# Exploring a nanobody against a Eubacteriales RNA-binding protein

The target, an RNA-binding protein from Eubacteriales: MWDSNDNYDVRDGARGVVRDTCRKGLILALENGQEAFAFFSGLLPGTEVFCTVLKPSNENLRMLVSVDAVLEEDLAA

The starting nanobody, numbered sequentially along its chain: QVQLQESGGGLVQAGGSLRLSCTTSGFTFSIESISWFRQAPGEEREFVGAIWLIIDLTDYADSVKGRFTISRDNAKNTFYLQMNSLKTEDTAVYYCAKGKYFEVSDNENFYDYWGQGTQVTVSS

Folding the sequences together gives this model.
Amino acid sequence: MWDSNDNYDVRDGARGVVRDTCRKGLILALENGQEAFAFFSGLLPGTEVFCTVLKPSNENLRMLVSVDAVLEEDLAA
Amino acid sequence: QVQLQESGGGLVQAGGSLRLSCTTSGFTFSIESISWFRQAPGEEREFVGAIWLIIDLTDYADSVKGRFTISRDNAKNTFYLQMNSLKTEDTAVYYCAKGKYFEVSDNENFYDYWGQGTQVTVSS
Repeated sequence: MWDSNDNYDVRDGARGVVRDTCRKGLILALENGQEAFAFFSGLLPGTEVFCTVLKPSNENLRMLVSVDAVLEEDLAA
Repeated sequence: QVQLQESGGGLVQAGGSLRLSCTTSGFTFSIESISWFRQAPGEEREFVGAIWLIIDLTDYADSVKGRFTISRDNAKNTFYLQMNSLKTEDTAVYYCAKGKYFEVSDNENFYDYWGQGTQVTVSS
């Protein structure tokens, strides 16, 4: 039987952590283990965010998300 | 089957100009960004600049800002690196590269596809 992947879909909210930065963007690791890209800058790796899915992943695109809020890590706060 | 091919390299005097081309072929999806890198002998690959097509944006390494311009030929899947006011330290093999649609990074590990490179030599 095909496993149903527990993937995010458009307009889903998700928590993620900045894994890396790139030009004009961030690479995020989401809670389900998927990676996402956001056009957002100024956050360091390790920063936790809440985001909304804009486009699902495909062969040429990490999932595209918008950063809705920067969440402080309990330890950093 | 998927190819990026650089061309237009050569010998040029300092202060001169040169235009490189990156021709893309064999892709089954649209190209939304292209990056340029360079590698001088004995050094690591260095980010030069990139273009994002959908948002109509370019960005450049500080060492080349104001001297290099990236553009494209809308009809022919060709991207250009216009290099002006060339310096001897611009001598390198120049590569074009492609990662995911919007992803541009100074880290070469972001990129899935690379051209074979074209040599640019700037003499004093």

Every structure and binding outcome here is a computational prediction, and none comes from an experiment.

## 1. What does D106→Q do in CDR3?

This substitution is predicted to diminish binding. The nanobody's D106 forms a salt bridge with target R23, and the variant has no reliable placement. Glutamine can hydrogen-bond but is neutral, so the missing charge is the likely cause.

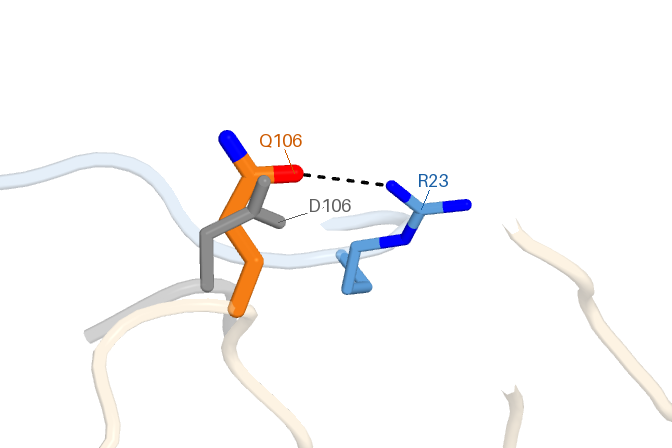
D106→Q beside target R23, with the old side chain gray, the new one orange and target residues blue. Only one of the repeated predictions is pictured each time, with dashes for its possible hydrogen bonds; only those that persist from model to model count as bonds in the text.

## 2. How do K98→F and Y101→P fare together?

Predicted binding diminishes, leaving no clear docking arrangement. Both original CDR3 residues hydrogen-bond to target N60, and Y101 also rests against target N60 and L61. Phenylalanine lacks lysine's polar tip and proline restricts the backbone, so either could be responsible.

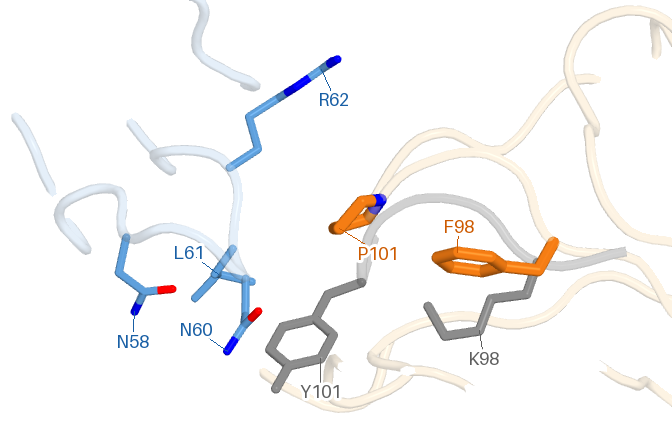
K98→F and Y101→P near target N58, N60, L61 and R62.

## 3. What happens with F29→P in CDR1?

Binding is predicted to stay about level, so the parent sequence, the best so far, is kept. Proline touches target E59, whereas phenylalanine touches N60. The nanobody's E32 gains contact with target N60, but its K98 and Y101 lose their hydrogen bonds there. These changes may offset each other.

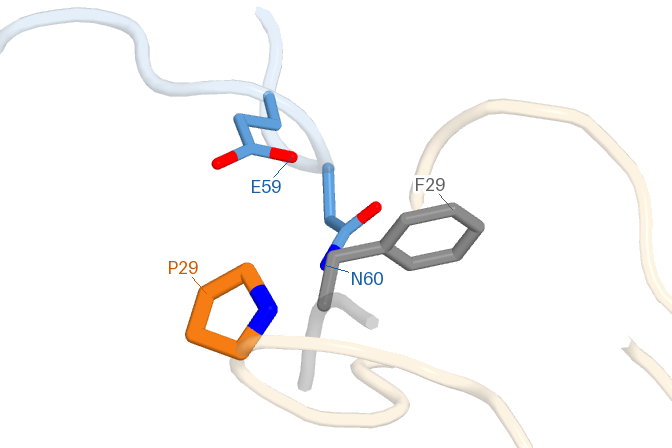
F29→P near target E59 and N60, with the old binder laid onto the new pose.

## 4. How does E103→D affect binding?

It is predicted to diminish binding. In CDR3, E103 lies against target F37 and forms a salt bridge with target R62. The variant cannot be placed with confidence. Aspartate keeps the charge but is one carbon shorter, which suggests that reach matters.

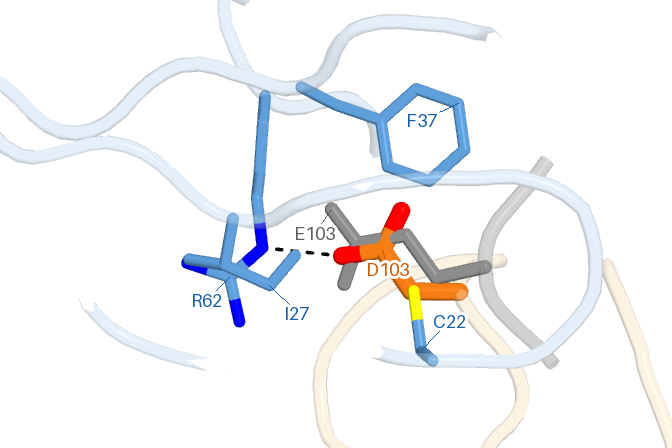
E103→D among target C22, I27, F37 and R62.

## 5. What comes of pairing W52→K with D59→Q?

The pair is predicted to diminish binding sharply, and no dependable pose emerges. In CDR2, W52 sits against target R23 and K24, while D59 forms a salt bridge with R23. Adding a positive charge and removing a negative one probably suits this basic patch poorly, though their effects cannot be separated.

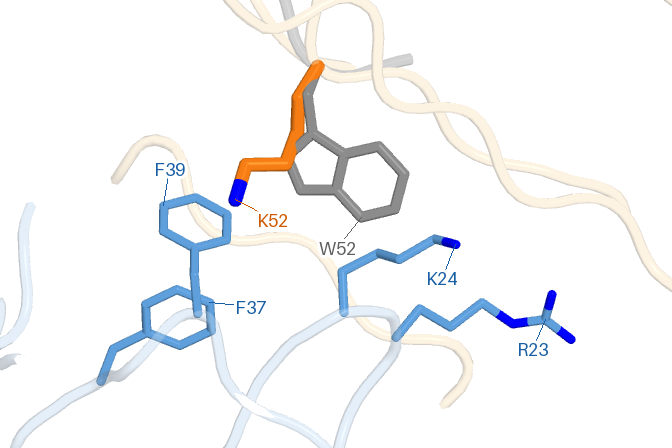
W52→K near target R23, K24, F37 and F39, with the variant laid onto the earlier pose.

## 6. What about I55→L with F110→W?

Predicted binding is essentially unchanged, and neither substitution is kept. Position 55 in CDR2 makes no consistent contact either way. In CDR3, tryptophan retains phenylalanine's contacts with target C22 and I27, though not D20. Elsewhere, new packing against target F39 and L64 may balance lost hydrogen bonds to N60.

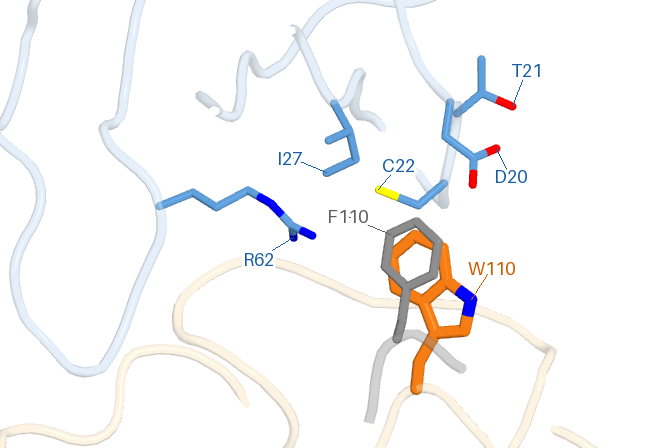
F110→W beside target D20, T21, C22, I27 and R62.

## 7. Where does F110→H lead?

Histidine is predicted to diminish binding, and the nanobody's placement becomes uncertain. Since phenylalanine and tryptophan both cover target C22 and I27, a smaller, more polar ring may match that hydrophobic surface less well.

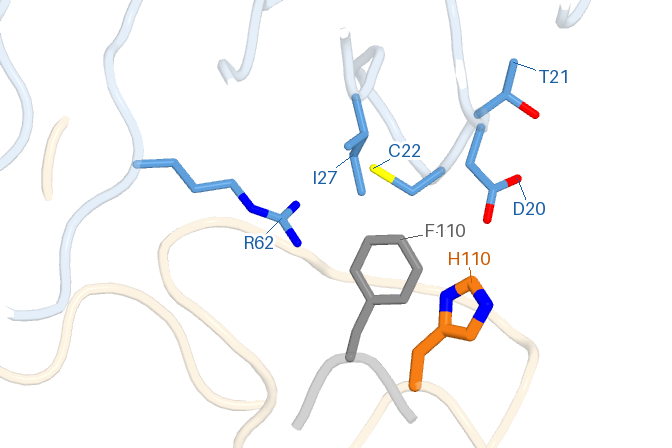
F110→H beside target D20, T21, C22, I27 and R62.

## 8. What do T28→R and F102→I do together?

They are predicted to boost binding, and both enter the parent sequence. In CDR1, T28 only grazes target E59, while the longer, positive arginine forms a salt bridge with it. In CDR3, isoleucine meets the same hydrophobic target residues as phenylalanine: F37, F39 and L61. The nanobody's W52 also gains contact with F39. The salt bridge is a plausible contributor, but neither substitution is tested alone.

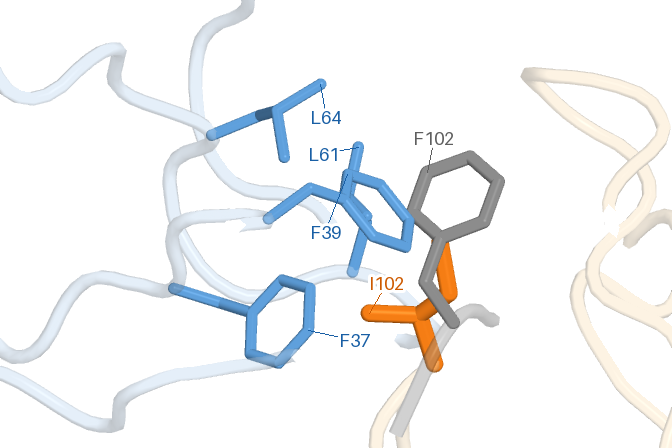
F102→I among target F37, F39, L61 and L64.

## 9. How does the new parent sequence respond to W52→L?

Predicted binding diminishes greatly, with no convincing pose. The nanobody's W52 now spans target R23, K24 and F39. Leucine probably cannot replace a broad aromatic face that suits both positive side chains and a neighboring ring.

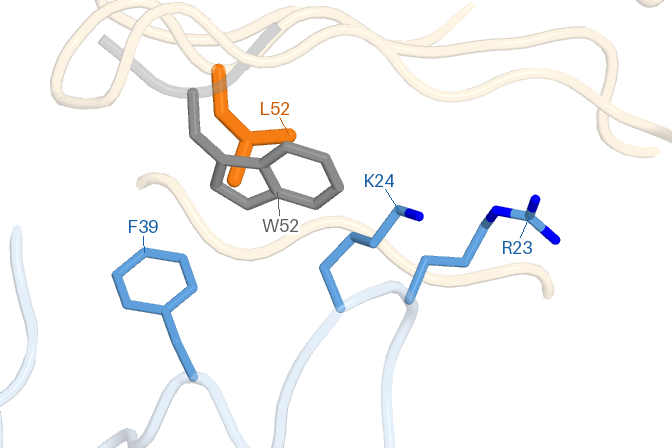
W52→L beside target R23, K24 and F39.

## 10. What does E103→D do in this background?

Here it is predicted to diminish binding steeply. The parent's E103 touches target C22, I27 and F37 while pairing with R62. As in round 4, the aspartate variant lacks a reliable placement, again pointing to side-chain length.

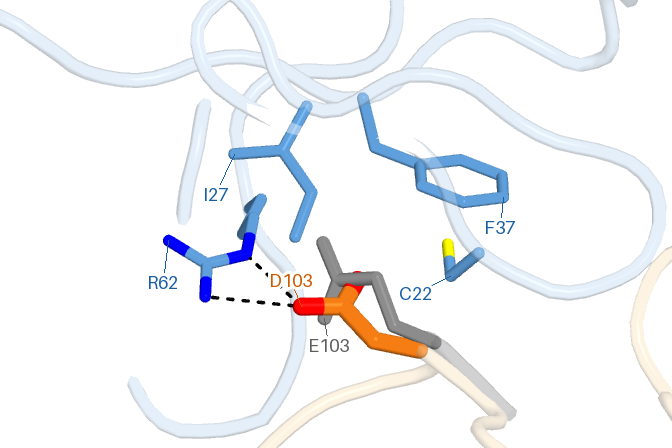
E103→D among target C22, I27, F37 and R62.

## 11. What follows from D106→W?

Binding is predicted to diminish severely, and the docking is unresolved. Tryptophan is bulky and, like glutamine in round 1, cannot form aspartate's salt bridge with target R23. Both results suggest a need for negative charge here.

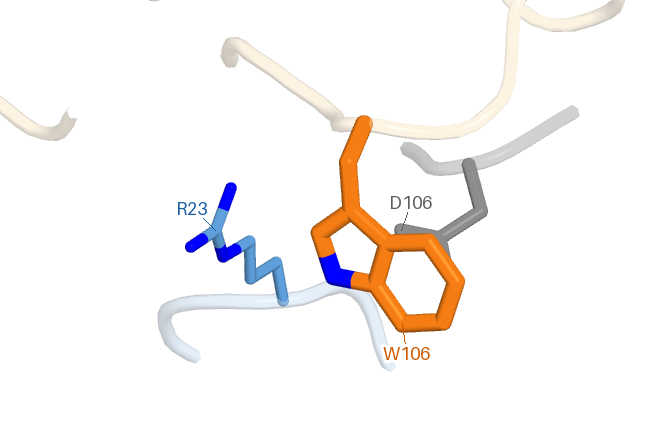
D106→W beside target R23.

## 12. How does V104→W play out?

The prediction is for greatly diminished binding, without a trustworthy pose. In CDR3, V104 nestles against target R23, and their backbones share a hydrogen bond. A large ring may prevent that close approach.

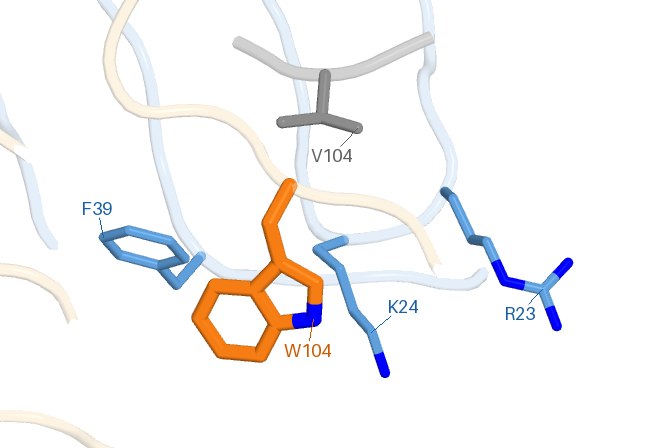
V104→W near target R23, K24 and F39.

## 13. What does F29→P do to the current parent sequence?

This time it is predicted to boost binding and is carried forward. The nanobody's F29 lies against target E59 and N60, whereas proline meets N58 and makes a backbone hydrogen bond to N60. The nanobody's E32 also reaches N60. The contrast with round 3 suggests that proline's effect depends on the round 8 substitutions, perhaps the adjacent R28.

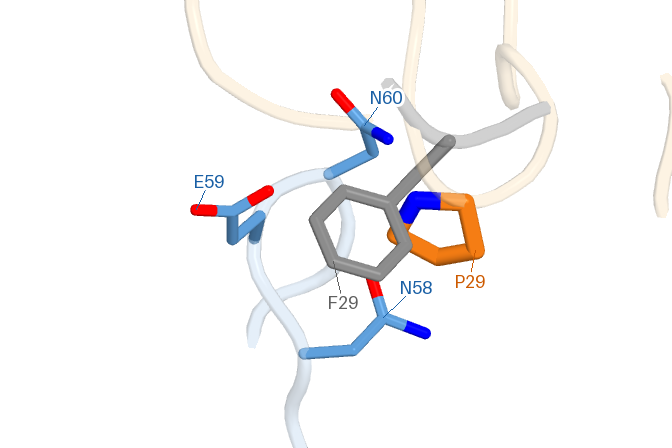
F29→P near target N58, E59 and N60.

## 14. What is the effect of S105→K?

Lysine is predicted to boost binding and joins the parent sequence. By this stage, S105 in CDR3 has no consistent target contact. Lysine forms a salt bridge with target D20 and lies along C22, so its charge and length probably both help.

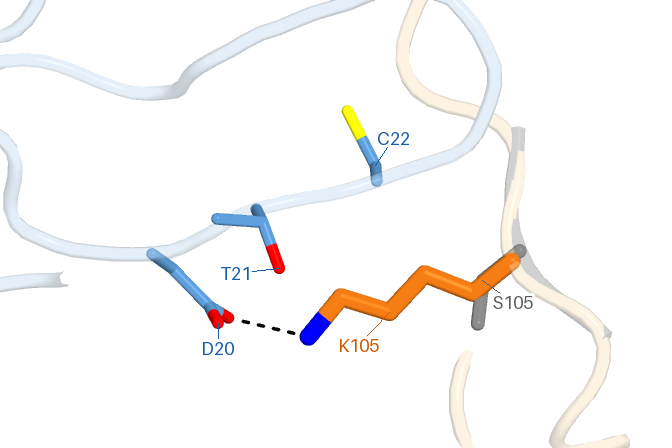
S105→K beside target D20, T21 and C22.

## 15. How do Y101→F and I102→L fare as a pair?

Together they are predicted to diminish binding sharply. Yet nanobody position 101 still touches target E59 through R62, and position 102 still meets target F37, F39 and L61. The backbone hydrogen bond between position 102 and target N60 disappears, but the contacts do not clearly explain so large a drop or single out either substitution.

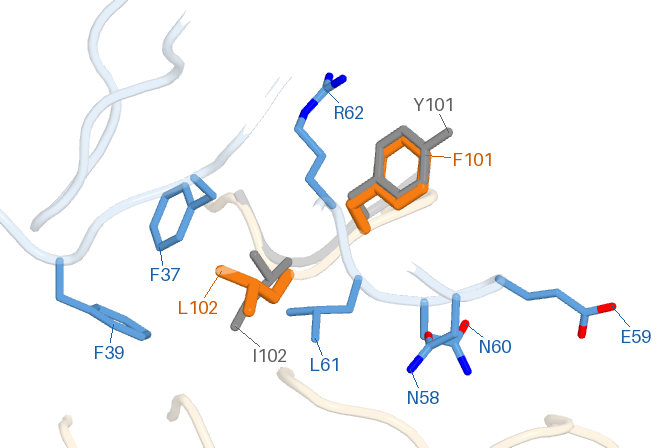
Y101→F and I102→L near target F37, F39 and N58 through R62.

## 16. What happens with R28→N and V104→Y?

This combination is predicted to diminish binding greatly, and its placement is uncertain. The parent's R28 now makes a backbone hydrogen bond to target N60, while its V104 holds target R23. Crowding at position 104 would fit round 12, although R28→N may contribute too.

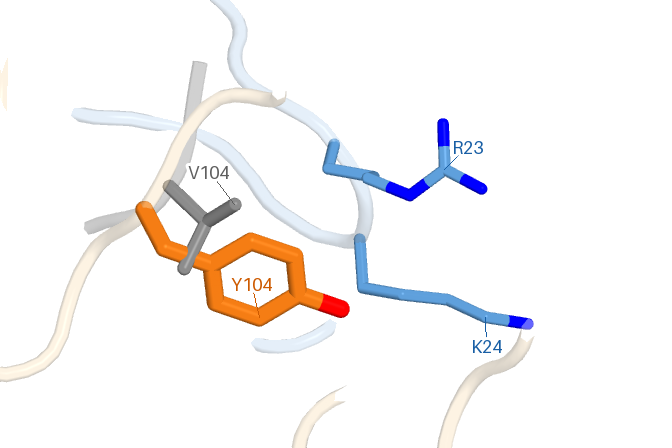
V104→Y beside target R23 and K24.

## What does this target want from a binder?

The best design comes from round 14 and carries T28→R, F29→P, F102→I and S105→K. Together, these are predicted to boost binding greatly over the start.

Its sequence: QVQLQESGGGLVQAGGSLRLSCTTSGFRPSIESISWFRQAPGEEREFVGAIWLIIDLTDYADSVKGRFTISRDNAKNTFYLQMNSLKTEDTAVYYCAKGKYIEVKDNENFYDYWGQGTQVTVSS

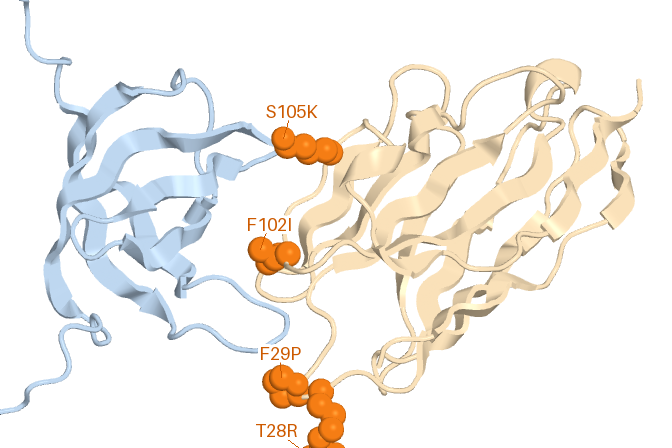
The final complex, with the target pale blue, the binder pale orange and side chains that differ from the start as orange spheres.

The predictions favor surrounding the target's basic R23 and K24 with acidic and aromatic side chains: aspartates at nanobody positions 59 and 106, and tryptophan at 52. A compact valine at 104 appears to let the two backbones pair. Further charge matching comes from the nanobody's E103, long enough to reach target R62, and its K105, opposite target D20.

For the target's hydrophobic F37, F39 and L61 and its loop around N60, the favored CDR3 combination is Y101 with I102, supported by K98. In CDR1, proline at 29 helps with R28 and I102 already present.

The predictions argue against removing the charge at nanobody position 106, shortening 103, placing a large ring at 104 or giving up the ring at 52. Histidine at 110 is disfavored in the starting sequence, and even the conservative pairing of Y101→F with I102→L carries a large predicted cost.